# Exploring an antibody interface with a DUF3389 domain-containing protein

The target is a DUF3389 domain-containing protein from Gammaproteobacteria.

Target sequence: MVLDFSQGKLIATEFEVQIRLSVANVVLQASAEDVSLRLDPPMIIANGGSVRWSMKLDNSDQLQSLQALLGIDYL

Starting antibody Fv, with its heavy chain (HC) and light chain (LC) each numbered sequentially: VH: QVQLQESGPGLVKPSQTLSLTCSFSGFSATDDDLVVGWIRQPSGKGLEWLAYIYFFDKKYYNPSLKSRLTISKDTSKNQVSLKITSVTAADTAVYFCARLYQRRFDYWGQGTLVTVSS VL: DIQMTQSTSSLSASVGDRVTITCRASQRIKKYLAWYQQKPGKAVKLLIYYASSLHSGVPSRFSGSGSGTDYTLTISSLQQEDFATYFCQQGLTASTTFGQGTKLEIK

Folding the sequences together gives this model.
């Protein structure tokens, strides 16, 4: 999936998530197996790589689209 | 109704490039959820995944074969193609295309046999 | 690579039998396991995904179970059309792998 949101662009497959932030050309990357999802507030949490990060999406609909792609449960 | 169909050359000589085409219907090459993969099965052996392609041109290749594989799509024709360079007898197999959905292949073509022979 | 092992290459059974096919992963795969049915000259069919979820249109006599590294496919009452080869697949990683298959034959 390719998702434009308020802070940049999210690119995801079943196997990985990448977020390209509009600011400073920051790119966040995670394998899907290291990703956790929270519906409210709509959060992506990456833990298990070299860097631990989290990102808030704009709304729950965007997060639900990502959840459907990844096929993982919410926290 | 989702359908996929493979087409290929049947016979290829060693050292040549094998070209395969997957034609599909019931979903679009411009669909956000389009993911088509290629899987092969040598005679009497198991299934081996080769590649996937997403609608936004993200590609994944089997690491053991990556240097020889090229996957591409033609959105105007609802087709996905696979090329395998420098073929040998080890590339003799039935080749399947299938739709990847949430980490599984939910719809497959019937397969096309490719024989690599002198 | 995650290796998928089906310890039994062939089984003989009769119509009406309960059949269990096993699959073992070389590491934990978080239930990202699917089962497929293959018949000669026909498209491969998805039966089970996420270890235990029944794919649309698959008869309820098919079921899947397991977690971690050990997974099973069960056919509760074997039918004539169920004689085929069955494969497991791990979908945890992009480099997806399949078991070598278990051929189910008429006794």
């Amino acid at each position: 999936m390719v998702l434009d949101f308020s802070q940049g662009k999210l690119i995801a497959t079943e196997f990985e998530v990448q977020i390209r932030l509009s600011v400073a050309n920051v790119v966040l990357q995670a394998s899907a197996e290291d990703v956790s999802l929270r519906l409210d507030p709509p959060m992506i949490i990456a833990n298990g790589g070299s860097v631990r990060w989290s990102m808030k999406l704009d709304n729950s609909d965007q997060l639900q689209s990502l959840q459907a792609l990844l096929g993982i449960d919410y926290l | 109704q989702v359908q996929l169909q493979e087409s290929g050359p049947g016979l290829v000589k060693p050292s040549q490039t094998l070209s395969l085409t997957c034609s599909f219907s019931g979903f679009s090459a411009t669909d956000d959820d389009l993911v088509v993969g290629w899987i092969r099965q040598p005679s009497g052996k198991g299934l081996e995944w080769l590649a996937y392609i997403y609608f936004f041109d993200k590609k994944y290749y089997n690491p053991s074969l990556k240097s020889r594989l090229t996957i591409s799509k033609d959105t105007s024709k609802n087709q996905v193609s696979l090329k395998i360079t420098s073929v040998t007898a080890a590339d003799t197999a039935v080749y399947f295309c299938a739709r990847l959905y949430q980490r599984r292949f939910d719809y497959w073509g019937q397969g096309t046999l490719v024989t690599v022979s002198s | 690579d995650i290796q998928m092992t089906q310890s039994t290459s062939s089984l003989s059974a009769s119509v009406g039998d309960r059949v269990t096919i096993t699959c073992r992963a070389s590491q934990r795969i978080k239930k990202y396991l699917a089962w497929y049915q293959q018949k000669p000259g026909k498209a491969v069919k998805l039966l089970i995904y996420y270890a235990s979820s029944l794919h649309s249109g698959v008869p309820s006599r098919f079921s899947g179970s397991g977690s971690g590294t050990d997974y099973t496919l069960t056919i509760s009452s074997l039918q004539q059309e169920d004689f085929a080869t069955y494969f497991c697949q791990q979908g945890l990683t992009a480099s997806t792998t399949f078991g070598q298959g278990t051929k189910l034959e008429i006794k």

However plausible they seem, the structures and binding effects described here are computed predictions, not measurements.

## The heavy-chain loops

What happens when HC phenylalanine 56 to serine is combined with HC leucine 100 to valine? Phe56 rests against target Met1, Val2 and Ile11, and Leu100 against target Phe15.

Result: Predicted affinity falls, so the starting sequence remains the working design. No reliable binding pose emerges. Both smaller side chains probably sacrifice hydrophobic contact, but their effects cannot be separated.

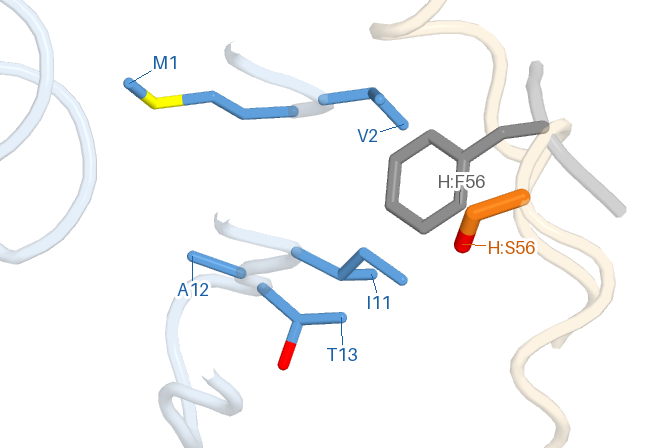
HC phenylalanine 56 to serine near target Met1, Val2 and Ile11, with the old side chain gray, the new one orange and target residues blue. Only one of the repeated predictions is pictured each time, with dashes for its possible hydrogen bonds; the description keeps to bonds found in a majority of the models.

What does HC tyrosine 54 to arginine do? The tyrosine lies against target Thr13 and Glu14 and hydrogen-bonds to the latter.

Result: The modelled interaction gets much weaker, and the antibody cannot be placed with confidence. Although arginine could pair with a glutamate, its charge apparently cannot replace the tyrosine's ring and hydroxyl.

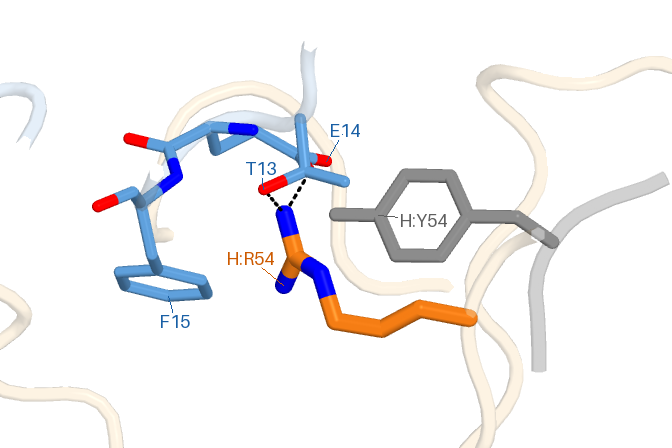
HC tyrosine 54 to arginine, with target Thr13, Glu14 and Phe15.

How does HC glutamine 102 to arginine fare? The glutamine's backbone hydrogen-bonds to target Glu14, while its side chain touches target Ala68 and bonds to that residue's backbone.

Result: Predicted affinity rises, and Arg102 joins the working design. It keeps those contacts and adds target Leu69, while LC Tyr32 gains a hydrogen bond to the backbone of target Gly71. The longer side chain probably covers more of the target helix.

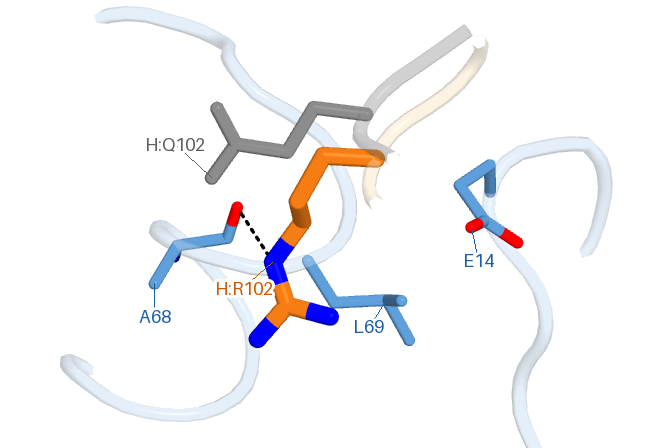
HC glutamine 102 to arginine, with target Glu14, Ala68 and Leu69.

What follows from HC phenylalanine 56 to isoleucine? In the working design, the ring covers target Met1, Val2, Ile11 and Thr13.

Result: The modelled interface deteriorates. Ile56 reaches only Val2, although HC Asp32 picks up contact with target Met1. Hydrophobicity alone seems insufficient to span these strand residues.

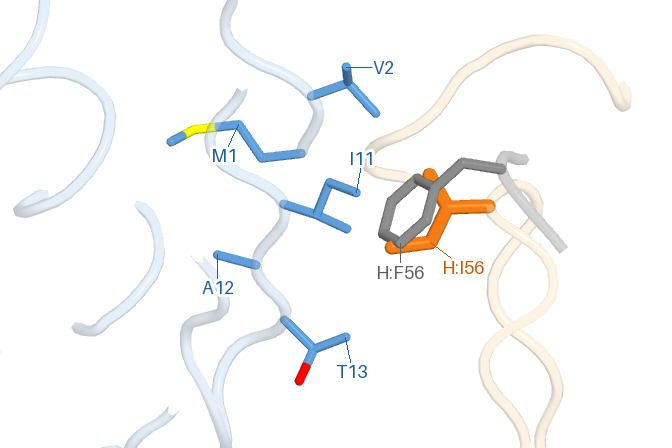
HC phenylalanine 56 to isoleucine, with target Met1, Val2, Ile11 and Thr13.

What about HC phenylalanine 55 to tyrosine together with HC leucine 100 to phenylalanine? Phe55 has no consistent target contact, and Leu100 now only grazes target Glu14.

Result: The pair is expected to enhance affinity, and both mutations are carried forward. Phe100 settles against target Phe15, while Tyr55 brushes target Val2. Contact between the two phenylalanine rings may contribute, but this variant isolates neither mutation.

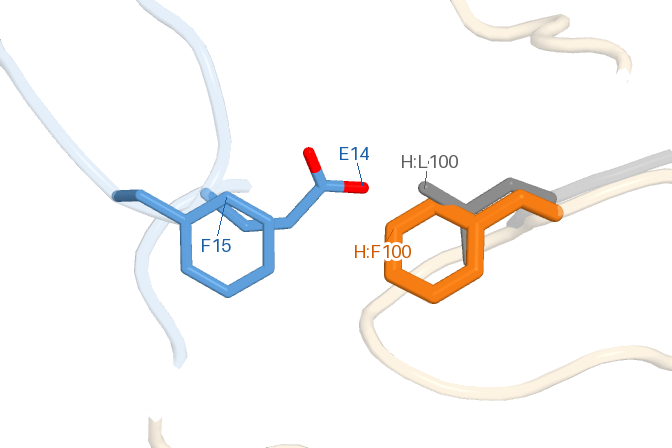
HC leucine 100 to phenylalanine, with target Glu14 and Phe15.

## Around target Ala68 to Gly71

How does the interface respond to HC arginine 103 to tryptophan? The arginine leans on target Glu14 and hydrogen-bonds to the backbones of target Glu14 and Leu70.

Result: The mutation is expected to hurt. Trp103 touches target Glu14, Leu70 and Gly71 but makes neither bond. HC Arg102 stops packing against target Ala68, and LC Tyr32 loses its bond to Gly71. These losses appear to outweigh a new salt bridge from Arg102 to Glu14 and added contact between HC Tyr60 and target Glu16.

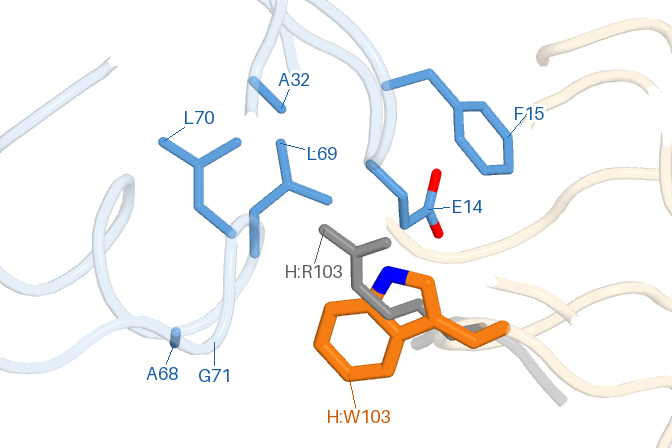
HC arginine 103 to tryptophan, with target Glu14, Leu70 and Gly71.

What is the effect of LC tyrosine 32 to phenylalanine? This removes the hydroxyl that bonds to the backbone of target Gly71.

Result: The modelled interaction gets stronger, so the working design adopts Phe32. Its ring rests directly on Gly71. Perhaps the hydrogen bond does not repay the cost of stripping water from the hydroxyl.

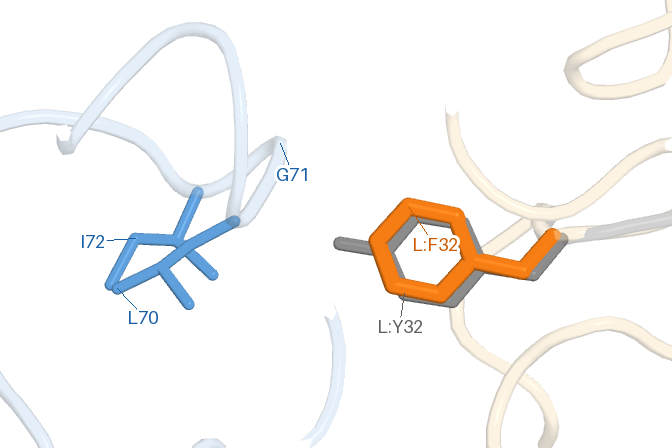
LC tyrosine 32 to phenylalanine, with target Leu70, Gly71 and Ile72.

What if HC arginine 102 to glycine accompanies LC threonine 93 to valine? Arg102 bonds to target Glu14 and Ala68 and lies along target Ala68 and Leu69, while Thr93 skims target Phe15.

Result: Predicted affinity falls sharply. Gly102 retains only the backbone bond to Glu14, and Val93 still skims Phe15. Lost helix contact and a looser loop are likely causes, though the LC mutation may contribute.

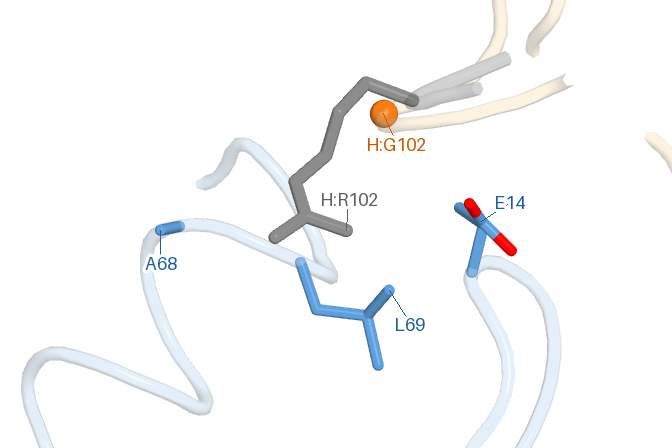
HC arginine 102 to glycine, with target Glu14, Ala68 and Leu69.

How do HC phenylalanine 100 to leucine and HC arginine 102 to tyrosine perform together? Phe100 contacts target Glu14 and Phe15, while Arg102 links Glu14 to target Ala68 and Leu69.

Result: This combination is expected to reduce affinity. Leu100 keeps Phe15, which HC Tyr52 now also touches, but loses Glu14. Tyr102 preserves the backbone bond and helix packing but lacks the hydrogen bond to Ala68. Either loss could matter.

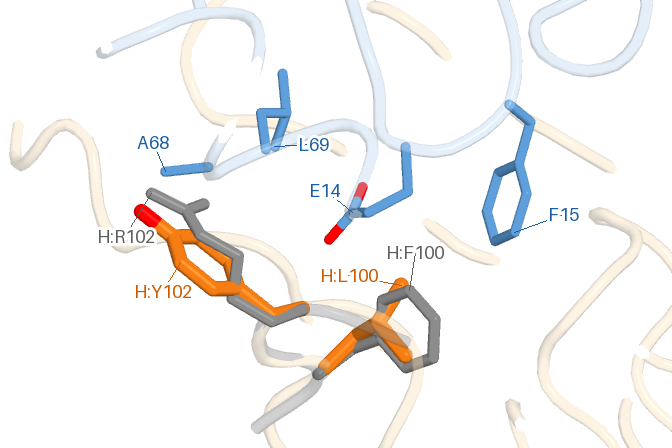
HC arginine 102 to tyrosine and phenylalanine 100 to leucine, with target Glu14, Phe15, Ala68 and Leu69.

## The rim and the target strands

What comes of HC aspartate 32 to glutamate? The aspartate has no lasting contact with the target.

Result: Predicted affinity is about the same, and Asp32 stays. Glutamate also makes no regular contact, which probably explains why its extra length matters little.

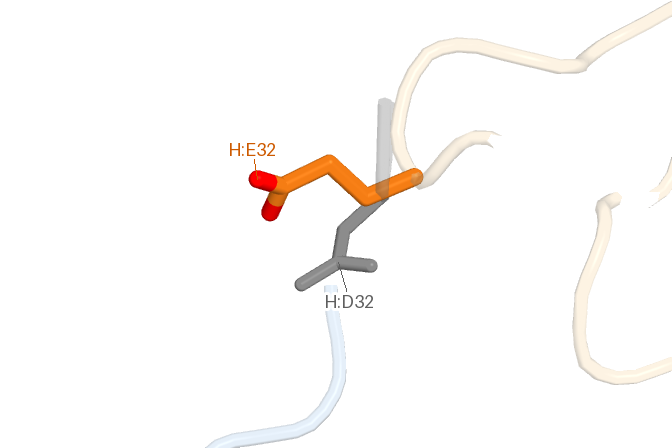
HC aspartate 32 to glutamate, with no target residue close enough to show.

What happens with HC phenylalanine 56 to tyrosine plus LC phenylalanine 32 to histidine? Phe56 covers target Met1, Val2, Ile11 and Thr13, and Phe32 meets target Gly71.

Result: The modelled interaction gets weaker. Tyr56 loses Thr13 but bonds to the backbones of target Met1 and Ala12. His32 still meets Gly71, and HC Tyr54 gains packing against target Glu14. Burying more polar groups may be costly at either mutated position.

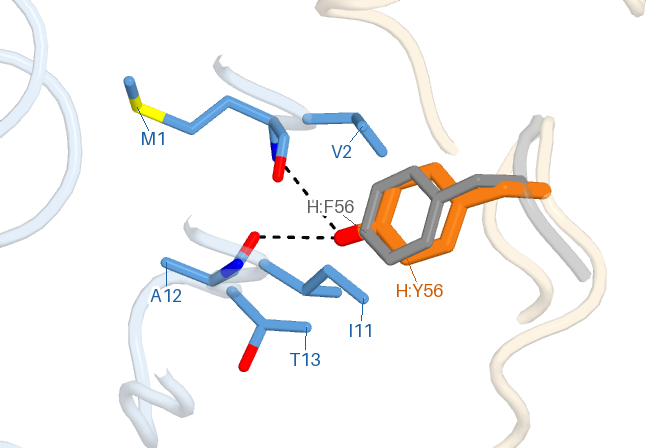
HC phenylalanine 56 to tyrosine, with target Met1, Val2, Ile11, Ala12 and Thr13.

How does LC threonine 93 to leucine compare? The threonine makes only glancing contact with target Phe15.

Result: The modelled interaction holds roughly steady, and Thr93 is retained. Leucine brushes target Phe15 and Glu33, probably too lightly to matter.

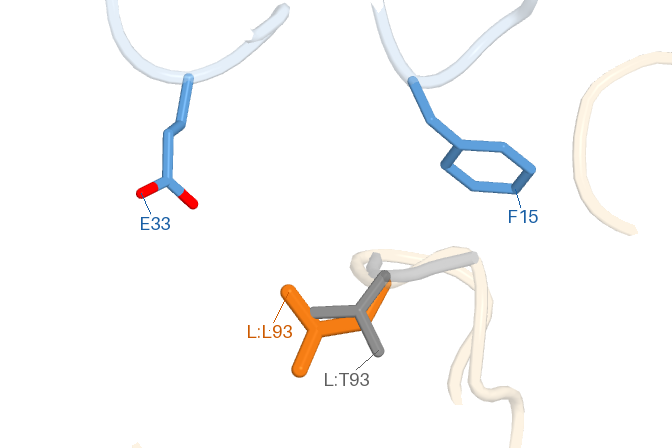
LC threonine 93 to leucine, with target Phe15 and Glu33.

## The loops around target Glu14 and Phe15

What does HC arginine 102 to isoleucine do? Besides its backbone bond to target Glu14, the arginine engages target Ala68 and Leu69.

Result: The modelled interface deteriorates. Only the backbone bond survives, suggesting that this branched side chain is too short to reach the helix.

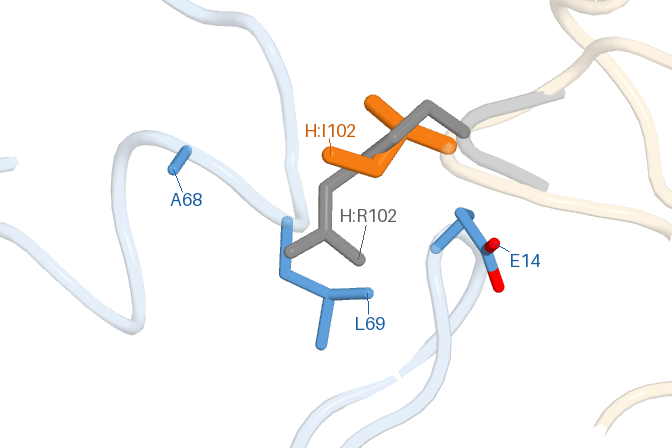
HC arginine 102 to isoleucine, with target Glu14, Ala68 and Leu69.

What about HC phenylalanine 100 to valine? The ring sits against target Glu14 and Phe15.

Result: Predicted affinity falls. Valine makes no persistent target contact, so this position seems to need a larger side chain.

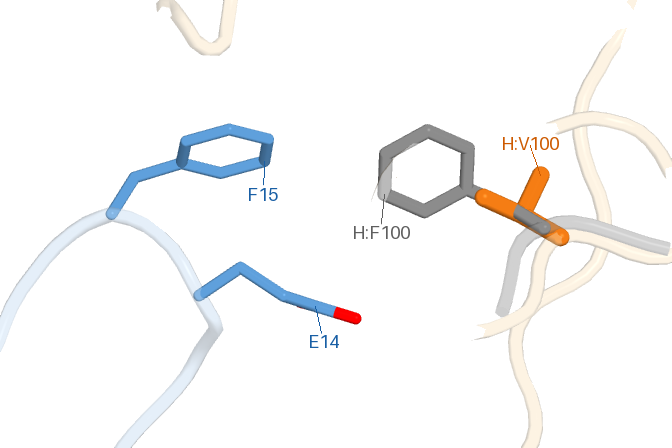
HC phenylalanine 100 to valine, with target Glu14 and Phe15.

How does LC threonine 93 to asparagine fare? The threonine lies just within reach of target Phe15.

Result: Little change in affinity is expected, and the working design keeps Thr93. Asparagine also just grazes Phe15, consistent with a tolerant position on the rim.

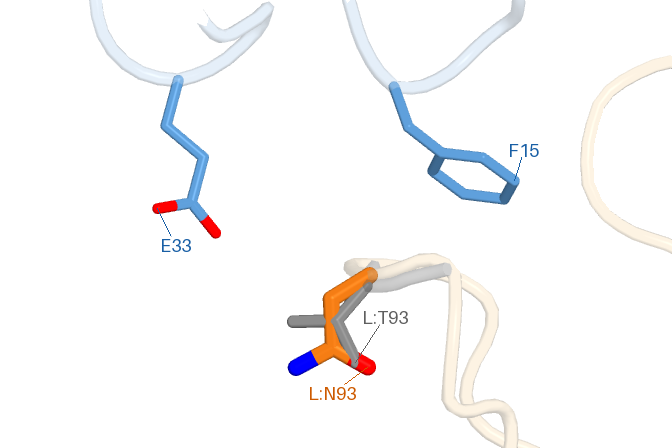
LC threonine 93 to asparagine, with target Phe15 and Glu33.

What follows from HC arginine 102 to valine? The arginine bonds to target Glu14 and Ala68 and rests along target Ala68 and Leu69.

Result: Valine is expected to hurt. Like isoleucine, it keeps only the backbone bond to Glu14, again pointing to insufficient reach.

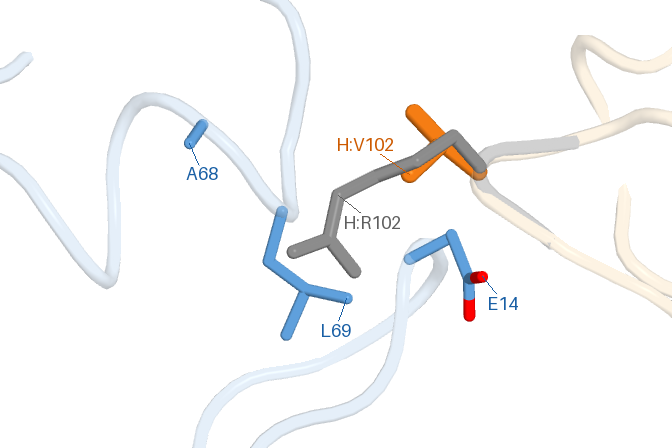
HC arginine 102 to valine, with target Glu14, Ala68 and Leu69.

What is the effect of HC tyrosine 54 to leucine? The tyrosine touches target Thr13 and hydrogen-bonds to target Glu14.

Result: Predicted affinity falls steeply. Leucine contacts target Thr13 and Phe15 but cannot make the bond, and HC Tyr60 loses its packing against Thr13. Together with the arginine variant, this suggests a need for a hydrogen-bonding group held in place by a rigid ring.

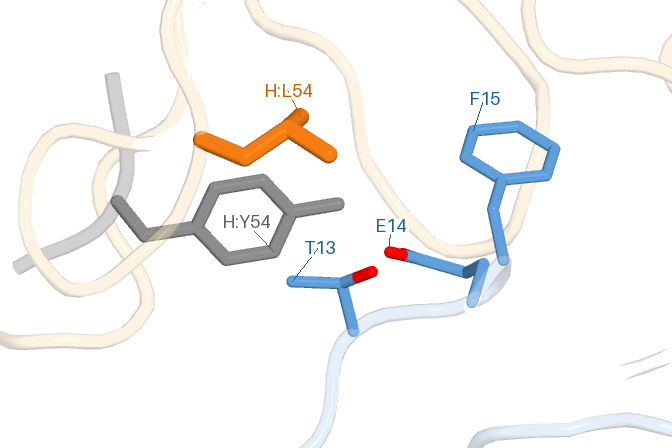
HC tyrosine 54 to leucine, with target Thr13, Glu14 and Phe15.

What comes of LC serine 95 to asparagine? The serine has no consistent partner on the target.

Result: The modelled interaction is essentially unchanged, and Ser95 stays. Asparagine finds no stable partner either, presumably because it lies too far away.

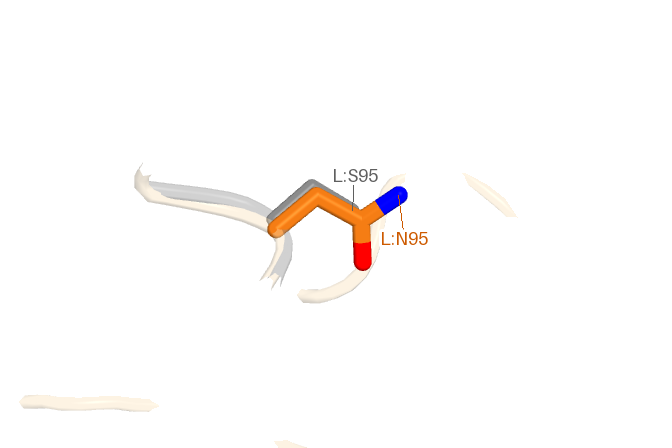
LC serine 95 to asparagine, with no target residue close enough to show.

## The interface as a whole

The best design carries HC phenylalanine 55 to tyrosine, HC leucine 100 to phenylalanine, HC glutamine 102 to arginine and LC tyrosine 32 to phenylalanine. Its predicted affinity is far above that of the start, and its interface is modelled with confidence.

Final sequence: VH: QVQLQESGPGLVKPSQTLSLTCSFSGFSATDDDLVVGWIRQPSGKGLEWLAYIYYFDKKYYNPSLKSRLTISKDTSKNQVSLKITSVTAADTAVYFCARFYRRRFDYWGQGTLVTVSS VL: DIQMTQSTSSLSASVGDRVTITCRASQRIKKFLAWYQQKPGKAVKLLIYYASSLHSGVPSRFSGSGSGTDYTLTISSLQQEDFATYFCQQGLTASTTFGQGTKLEIK

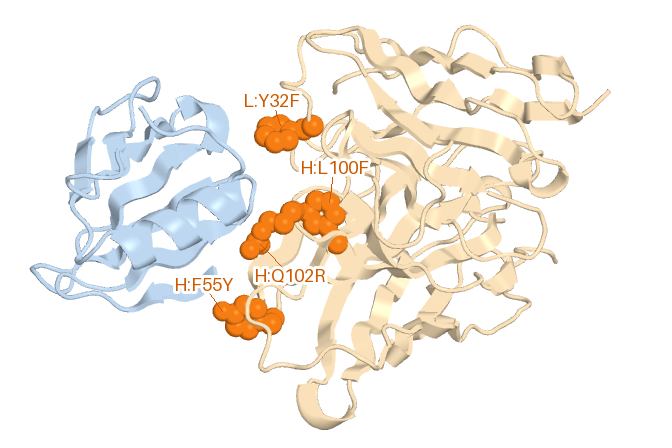
The final complex, with the target pale blue, the antibody pale orange and side chains that differ from the start as orange spheres.

The predictions favor a binder that surrounds target Thr13 to Glu16, mainly with its heavy chain. They prefer tyrosine at HC 54 to bond with Glu14, phenylalanine at HC 100 to meet Phe15, and arginine at HC 103 to bridge the backbones of target Glu14 and Leu70. Other contacts go untested: HC Tyr60 bonds to target Thr13 and Glu16, HC Lys58 forms a salt bridge with Glu16, and LC Ala94 touches target Phe15.

On the target strands, the models favor phenylalanine at HC 56. Neighboring HC Tyr55 bonds to the backbone of target Val2 in the final model, though its own contribution is unknown. At the target helix, they favor arginine's reach and hydrogen bonding at HC 102, with a nonpolar ring at LC 32 beside target Gly71.

The predictions argue against shrinking the central side chains, replacing either arginine with a hydrophobic residue, or assuming that an extra hydrogen bond always helps. HC 32, LC 93 and LC 95 tolerate the single mutations tried but offer no predicted gain.